How does a nanobody hold on to a helix whose exposed face mixes glutamines and acidic side chains with patches of hydrocarbon? Polar groups give up water when buried and need new partners, while nonpolar groups need a close fit. That was the problem at this site, a helix and its neighbouring strands in a protein-glutamate O-methyltransferase from an unclassified Hydrogenobaculum. Every structure and effect here is a model's prediction, plausible but untested by experiment.

The target sequence, possibly a single domain: MIGIGSGFPILSKSDKPTSQRSIQTQQEINQLKSIDQDVRAHEMAHKIAGGDLTGPVNYKYVVGPNGKKYAVGGDVSIDVSSGPTPQATIKKMERVIKAALAPVDPSAQDRAVAAQAQQQLNQAQMELSQEGSNVSIYA

The starting nanobody: QVQLVESGGGLVQPGRSLRLSCAASGYDDIPLIAAWYRQAPGKQRELVASIYGPSNTKYADSVKGRFTISRDNGKNTVYLQMNSLKPEDTAVYYCNVLFRDYWGQGTQVTVSS

Folding the sequences together gives this model.
Amino acid sequence: MIGIGSGFPILSKSDKPTSQRSIQTQQEINQLKSIDQDVRAHEMAHKIAGGDLTGPVNYKYVVGPNGKKYAVGGDVSIDVSSGPTPQATIKKMERVIKAALAPVDPSAQDRAVAAQAQQQLNQAQMELSQEGSNVSIYA
Amino acid sequence: QVQLVESGGGLVQPGRSLRLSCAASGYDDIPLIAAWYRQAPGKQRELVASIYGPSNTKYADSVKGRFTISRDNGKNTVYLQMNSLKPEDTAVYYCNVLFRDYWGQGTQVTVSS
């Protein structure tokens, strides 16, 4: 039978890894696992807070030294369109802001989405105030 | 033909700062993850810092609070700001993208009084 010798040799003298590739590989795998966990938790925070306002998560992967895929980036689209009324827009934008800022460490893009939603919320509040003043004294 | 060129090393006194740069050329798109490693004479190469996504980072315990990894949008350049340098930080520093098994020449950092 033909022997296969293409893998790392097994060290005959020690239970601990002594090869530079083995130790470095384990450090890289551990860090990729940690990154993958952080990325998935970040995007799930958006999904949980945003509910039906969020689209699917789009993960970006690398293949680690063990041949496994790890998420190292991701995004979730959030519906930032205005509602059919100023009241609906206000309520929706409050949800958008909460969803965009839900992760523990929001990204610059997350903060940009929240800022856009805040601007829309402010505009809708002004529209609602103007509608109510059809029968009110202006200040 | 991706090439990685490390630069910015030198001889400095303890407590001083250095900024290392890693320029990636021949790369058509951004790497999602980049890292700095270091190897002292007679020692194994160790992972020092990683950057992933737009600005998320991880650090080895021995450098947390002193080193900062960053990248320049659109320049394919990764940096390592090294503050409060100690003699223990003396090593050849290497960058790597996507955890590839290809290494450049590195840049020597020597911290000596």

Numbering runs sequentially along each chain, not by an antibody scheme. Mutations were always in the binder, and the residues they touched always belong to the target. Each mutant was compared with the parent sequence, the best design up to that point.

## Mutant 1

We begin with L32Y+S50Y+Y52I+K58T. In CDR1, the binder's Leu32 lay against Lys60 and Val72. In CDR2, Ser50 hydrogen-bonded to Gln31, while Tyr52 touched Ile35 and Val39 and hydrogen-bonded to Asp38. Lys58 ran along Gln31 and Ile35, hydrogen-bonded to Ser34 and formed a salt bridge with Asp38.

The combination was predicted to be very harmful, and no reliable complex emerged. Threonine probably could not replace lysine's reach and charge, and tyrosine may have crowded the space serine had occupied.

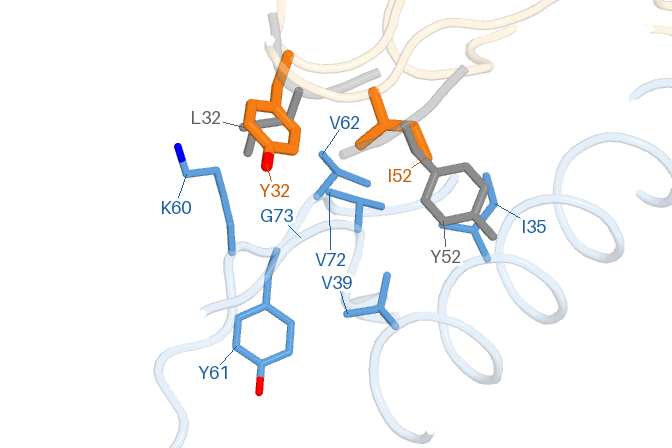
L32Y and Y52I near the target's Ile35, Val39, Lys60 and Val72, with old side chains gray, new ones orange and target residues blue. Only one of the repeated predictions is pictured each time, with dashes for its possible hydrogen bonds; the text follows the consensus of the predictions, so the two can differ.

## Mutant 2

L32D+Y52E+F99R put charges at two of those positions and at Phe99 in CDR3, which rested on the target's Glu28 and Leu32.

Here the prediction was strongly harmful, with the binder's placement uncertain. Burying charges against hydrocarbon is costly, and Glu52 may also have been repelled by Asp38.

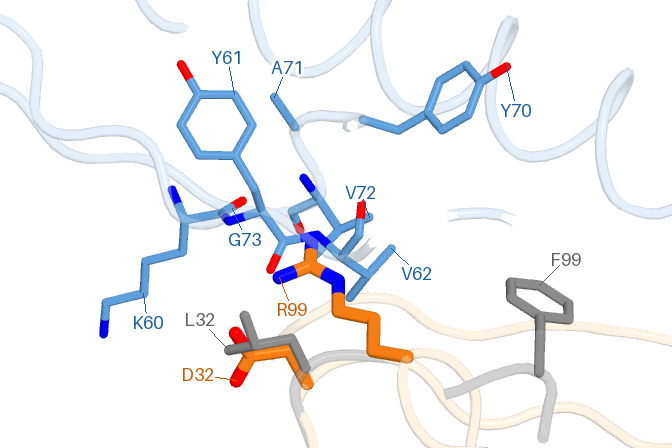
F99R and L32D with the target's Lys60, Val62 and Val72.

## Mutant 3

L32A+Y52F+L98F trimmed the side chain facing Lys60 and Val72, removed the hydroxyl bonded to Asp38, and enlarged Leu98, which only grazed Val62.

This set was predicted to be helpful and became the parent sequence. Ala32 made no lasting contact, but Phe52 settled against the target's Gln31, Leu32, Ile35 and Val72, and Phe98 met its Glu28 and Leu32. The binder's Ile33 and Asn56 picked up Val62 and Ile35, respectively, as framework contacts rearranged. Better coverage of the nonpolar patch likely outweighed the lost hydrogen bond, though no single mutation can claim the gain.

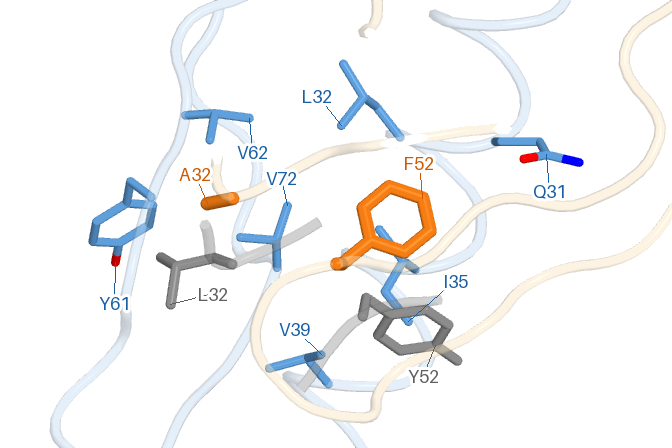
Y52F and L32A beside the target's Gln31, Leu32, Ile35 and Val72.

## Mutant 4

Next came I33T+Y59L+F98M+F99Y. Ile33 touched Val62, Tyr59 brushed Gln31, and Phe98 covered the target's Glu28 and Leu32. Phe99 now spanned its Thr25, Glu28, Ile29, Leu32 and Pro65, with a backbone hydrogen bond to Glu28.

These mutations were predicted to be harmful, and the binder docked differently. Thr33 touched Ile35 and hydrogen-bonded to the Val72 backbone, Met98 kept only the target's Leu32, and Tyr99 moved to Lys60. The new bond apparently did not repay CDR3's lost hold on the helix.

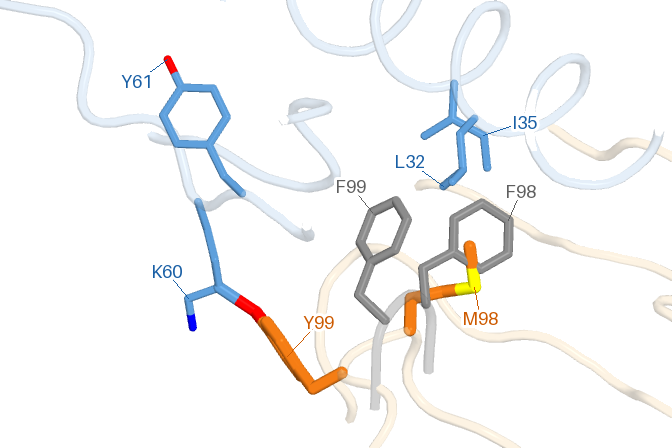
F99Y and F98M with the target's Leu32, Ile35 and Lys60.

## Mutant 5

I33W+F52T+Y59L enlarged the residue on Val62, shrank the ring lying between Ile35 and Val72, and again altered the marginal contact with Gln31.

A very harmful effect was predicted, with no dependable binding arrangement. Threonine would probably leave the nonpolar patch underfilled, and tryptophan may not have fitted against the strand.

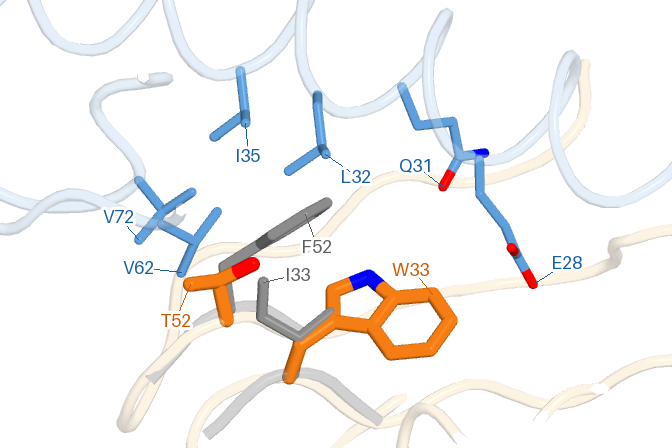
F52T and I33W near the target's Leu32, Ile35, Val62 and Val72.

## Mutant 6

K58D+F98L+F99G reversed the charge paired with Asp38 and removed both CDR3 rings from the target's Glu28 and Leu32.

The mutations were predicted to be severely harmful; the model could not settle on a complex. Aspartate facing aspartate would turn attraction into repulsion, and glycine offers no side chain to pack.

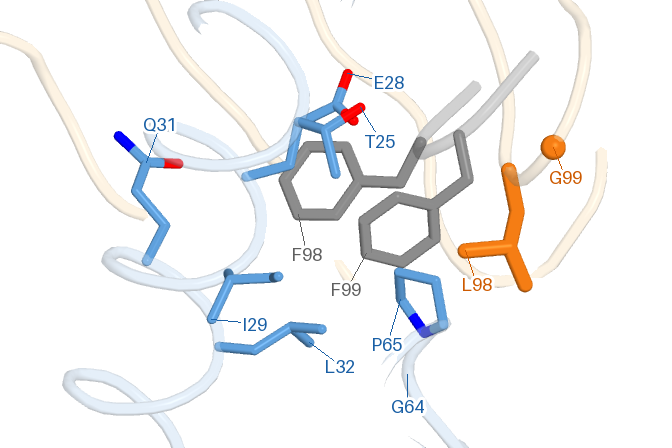
F99G and F98L by the target's Glu28, Ile29, Leu32 and Pro65.

## Mutant 7

In I33T+N56L+F98Y, the outgoing Ile33 touched Val62, Asn56 touched Ile35 and hydrogen-bonded to the Val72 backbone, and Phe98 sat on the target's Glu28 and Leu32.

The predicted effect was harmful, and the binder took another orientation. Thr33 bonded to the Val72 backbone, Leu56 moved onto the target's Glu28 and Leu32, and Tyr98 reached Val39 and Gly73, its backbone bonding to Gly74. Since mutant 4 also carried Thr33, that hydroxyl may have encouraged less favorable docking.

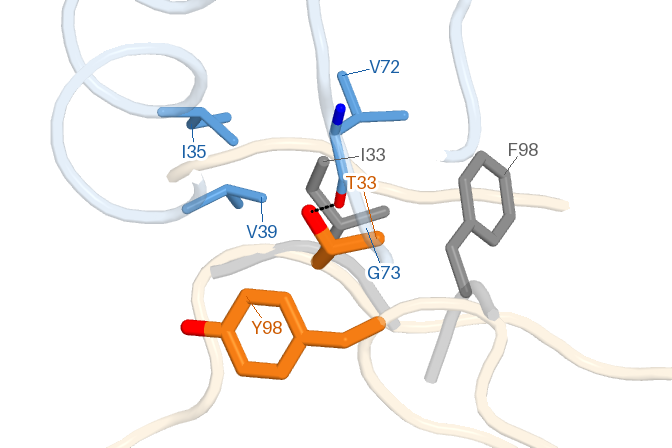
F98Y and I33T with the target's Ile35, Val39, Val72 and Gly73.

## Mutant 8

I33R+S50E+F52V+F98S placed charges at the contacts with Val62 and Gln31, and shrank the phenylalanines that flanked the target's Leu32.

This was predicted to be highly harmful, leaving no credible docking. Less nonpolar surface, together with a glutamate approaching an acidic helix, offers a likely explanation.

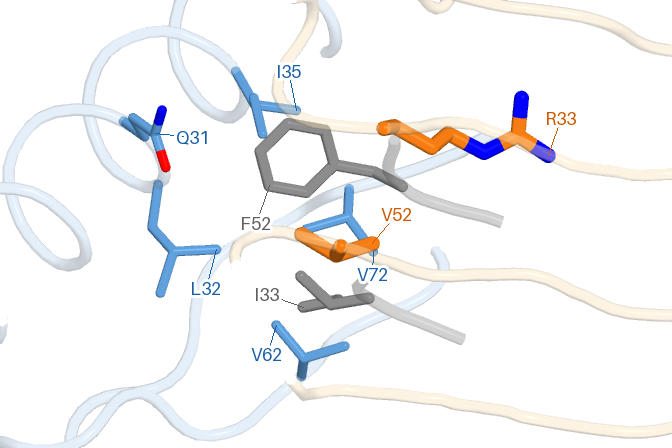
F52V and I33R near the target's Leu32, Ile35, Val62 and Val72.

## Mutant 9

Now consider I30L+N56R+V97K+F99M. Ile30 had no persistent partner, and Val97 only skimmed Glu28. Asn56 contacted Ile35 and the Val72 backbone, while Phe99 stretched from the start of the helix to Pro65.

Together they were predicted to be helpful, and this mutant became the parent sequence. Arg56 lay along Ile35 and Val39 and formed a salt bridge with Glu43. Met99 touched Glu28, Gly64 and Pro65, while Leu30 and Lys97 made no steady contact. The binder's Gln44 gained a hydrogen bond to the Ile23 backbone, although Ile33 lost Val62 and Phe52 lost Gln31. Arginine plausibly suited this spot, with a stem to cover hydrocarbon and a tip to pair with an acid, but it was never tested alone.

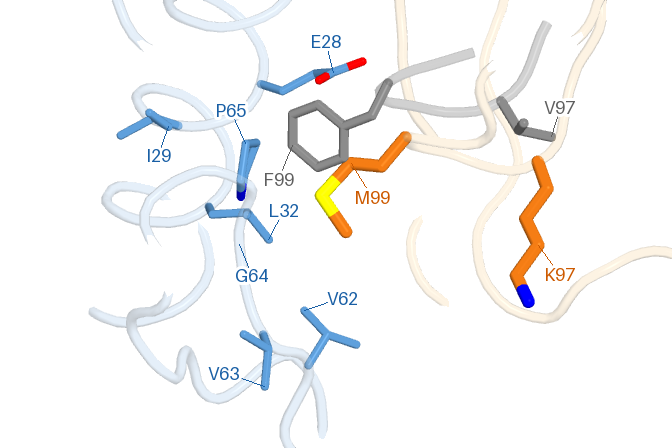
F99M and V97K with the target's Glu28, Leu32, Gly64 and Pro65.

## Mutant 10

S50F+F52G+Y59V replaced the hydroxyl bonded to Gln31, the ring on Ile35 and Val72, and the tyrosine at the edge of Gln31.

Moving the bulk in this way was predicted to be very harmful, and the interface became ill-defined. A ring at position 50 probably could not stand in for one at 52, and it sacrificed a hydrogen bond.

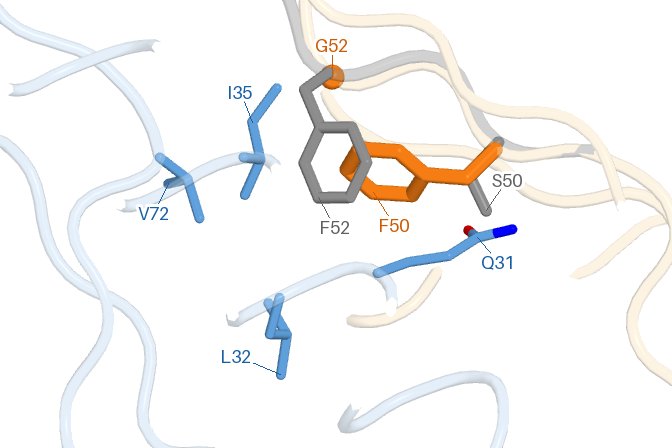
F52G and S50F beside the target's Gln31, Ile35 and Val72.

## Mutant 11

K58D+F98L+M99F changed the partner of Asp38, the ring on the target's Glu28 and Leu32, and the methionine on Gly64 and Pro65.

The model predicted a strongly harmful result and gave no trustworthy placement. Leu98 and Phe99 had coexisted in the starting complex, so suspicion fell mainly on the charge reversal.

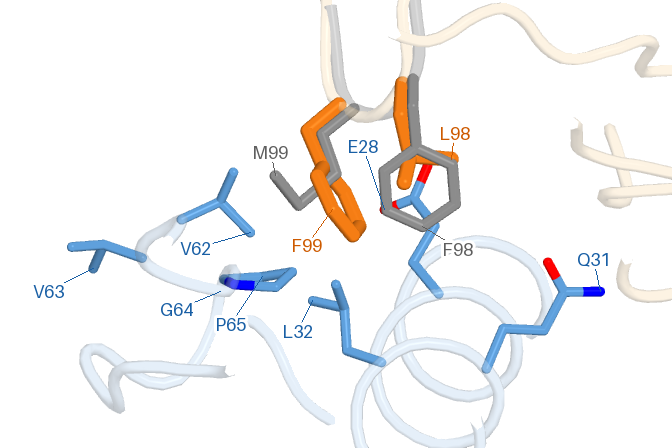
M99F and F98L near the target's Glu28, Leu32, Gly64 and Pro65.

## Mutant 12

I33R+F52L+R56K altered Ile33, now on Val72, along with Phe52 on Ile35 and Val72, and Arg56, the partner of Glu43.

These too were predicted to be very harmful, with docking unresolved. Lysine preserved the charge at 56, so the likelier costs were a new charge against Val72 and the loss of the flat ring.

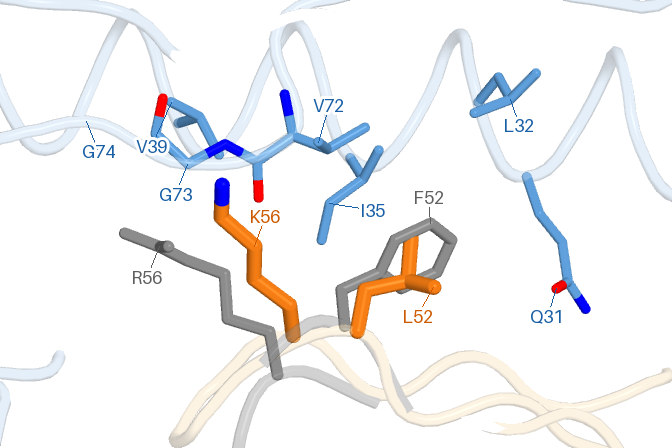
F52L and R56K with the target's Ile35, Val39 and Val72.

## Mutant 13

I33V+Y59Q+F98L+M99L touched the contacts with Val72, the fringe of Gln31, the Glu28–Leu32 stretch of target helix, and Gly64 and Pro65.

Mild as they looked, they were predicted to be highly harmful, and the binder shifted. Val33 kept Val72, and Leu99 touched the target's Glu28, Leu32 and Pro65, but Leu98 lost Glu28. Elsewhere, Arg56 traded Ile35 for His42, Phe52 gained Val39, and Gln44 lost its bond to Ile23. The smaller residue at 98 may have let the binder slide, though the contacts hardly explain so large a penalty.

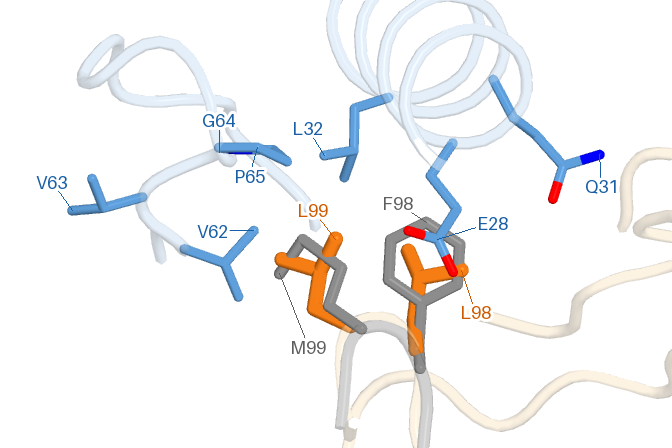
M99L and F98L by the target's Glu28, Leu32 and Pro65.

## Mutant 14

S50N+F52W+R56L lengthened the partner of Gln31, widened the ring on Ile35 and Val72, and removed the charge facing Glu43.

The trio was predicted to be severely harmful, and no convincing complex formed. Leucine could not make the salt bridge, and the larger residues at 50 and 52 may have crowded the helix.

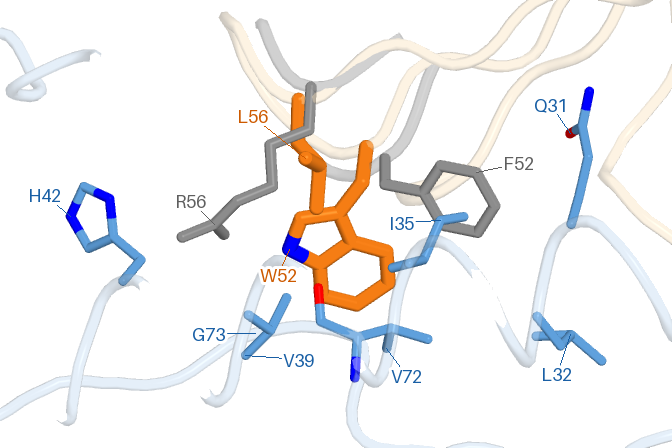
F52W and R56L near the target's Gln31, Ile35, Val39 and Val72.

## Mutant 15

P31F+A32F+F98L+M99G added rings at two CDR1 positions without stable contacts, while shrinking Phe98 and Met99, which together covered the target's Glu28, Leu32, Gly64 and Pro65.

This exchange was predicted to be very harmful. Phe31 found no partner, while Phe32 reached Lys60, Val62 and Val72. Leu98 kept only the target's Leu32, and Gly99 scarcely met Glu28. As the binder shifted, it gained contacts with Val39, Asp38's backbone and Ser107, but Phe52 left Val72 and Arg56 left Ile35. The added strand contacts apparently could not replace the original packing.

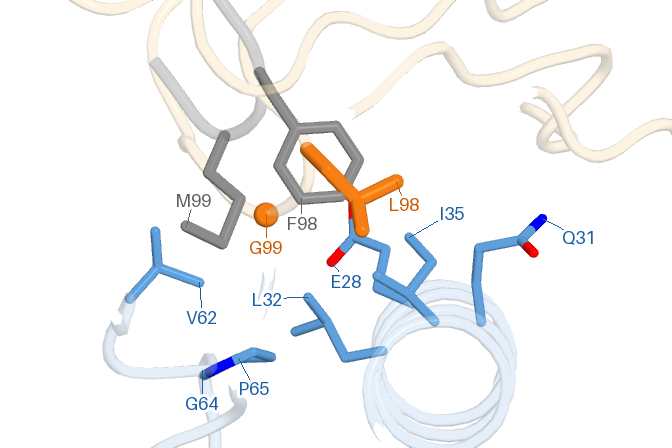
F98L and M99G with the target's Glu28, Leu32, Gly64 and Pro65.

## Mutant 16

S50N+F52W+K58E+M99Y enlarged the residues on Gln31, on Ile35 and Val72, and on Pro65, and put an acid opposite Asp38.

Their predicted effect was strongly harmful, with no well-defined fit. Repulsion from Asp38 was a likely contributor, as was the Asn50 and Trp52 pair shared with mutant 14.

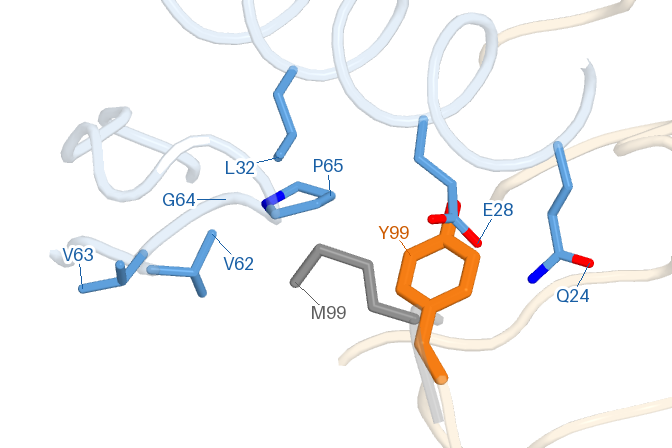
M99Y near the target's Glu28, Leu32, Gly64 and Pro65.

## What the target asked for

The best design was mutant 9, carrying I30L+L32A+Y52F+N56R+V97K+L98F+F99M. It was predicted to be a large improvement on the start, with moderate confidence in its interface.

Its sequence: QVQLVESGGGLVQPGRSLRLSCAASGYDDLPAIAAWYRQAPGKQRELVASIFGPSRTKYADSVKGRFTISRDNGKNTVYLQMNSLKPEDTAVYYCNKFMRDYWGQGTQVTVSS

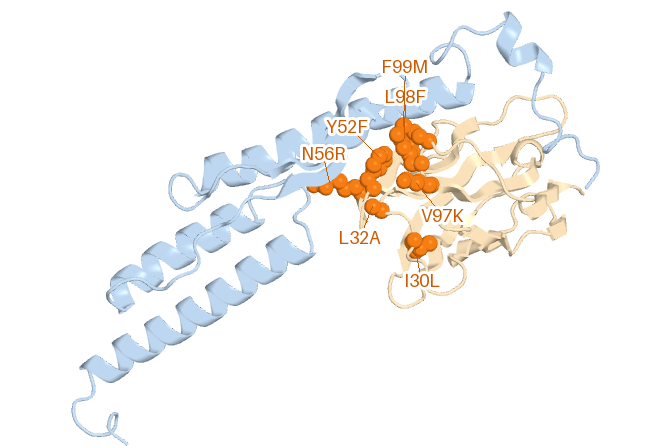
The whole final complex, with the target pale blue, the binder pale orange and side chains that differ from the start as orange spheres.

Because mutations always came in groups, each preference is an inference. The predictions favored a nonpolar center: phenylalanine at binder position 52 on Ile35 and Val72, phenylalanine at 98 on the target's Glu28 and Leu32, isoleucine at 33 beside Val72, and methionine or phenylalanine at 99 toward Pro65.

Around that center they favored long, positive side chains, with Lys58 facing Asp38 and Arg56 facing Glu43, and a small Ser50 bonded to Gln31. The binder's framework residues Tyr37, Gln44, Arg45, Leu47 and Trp103 held the start of the helix, and were never varied.

The predictions argued against acids at 58, larger residues at 50, polar or bulky ones at 33, and replacing either central phenylalanine, even conservatively. New contacts that came with a displaced binder did not make up for those it lost.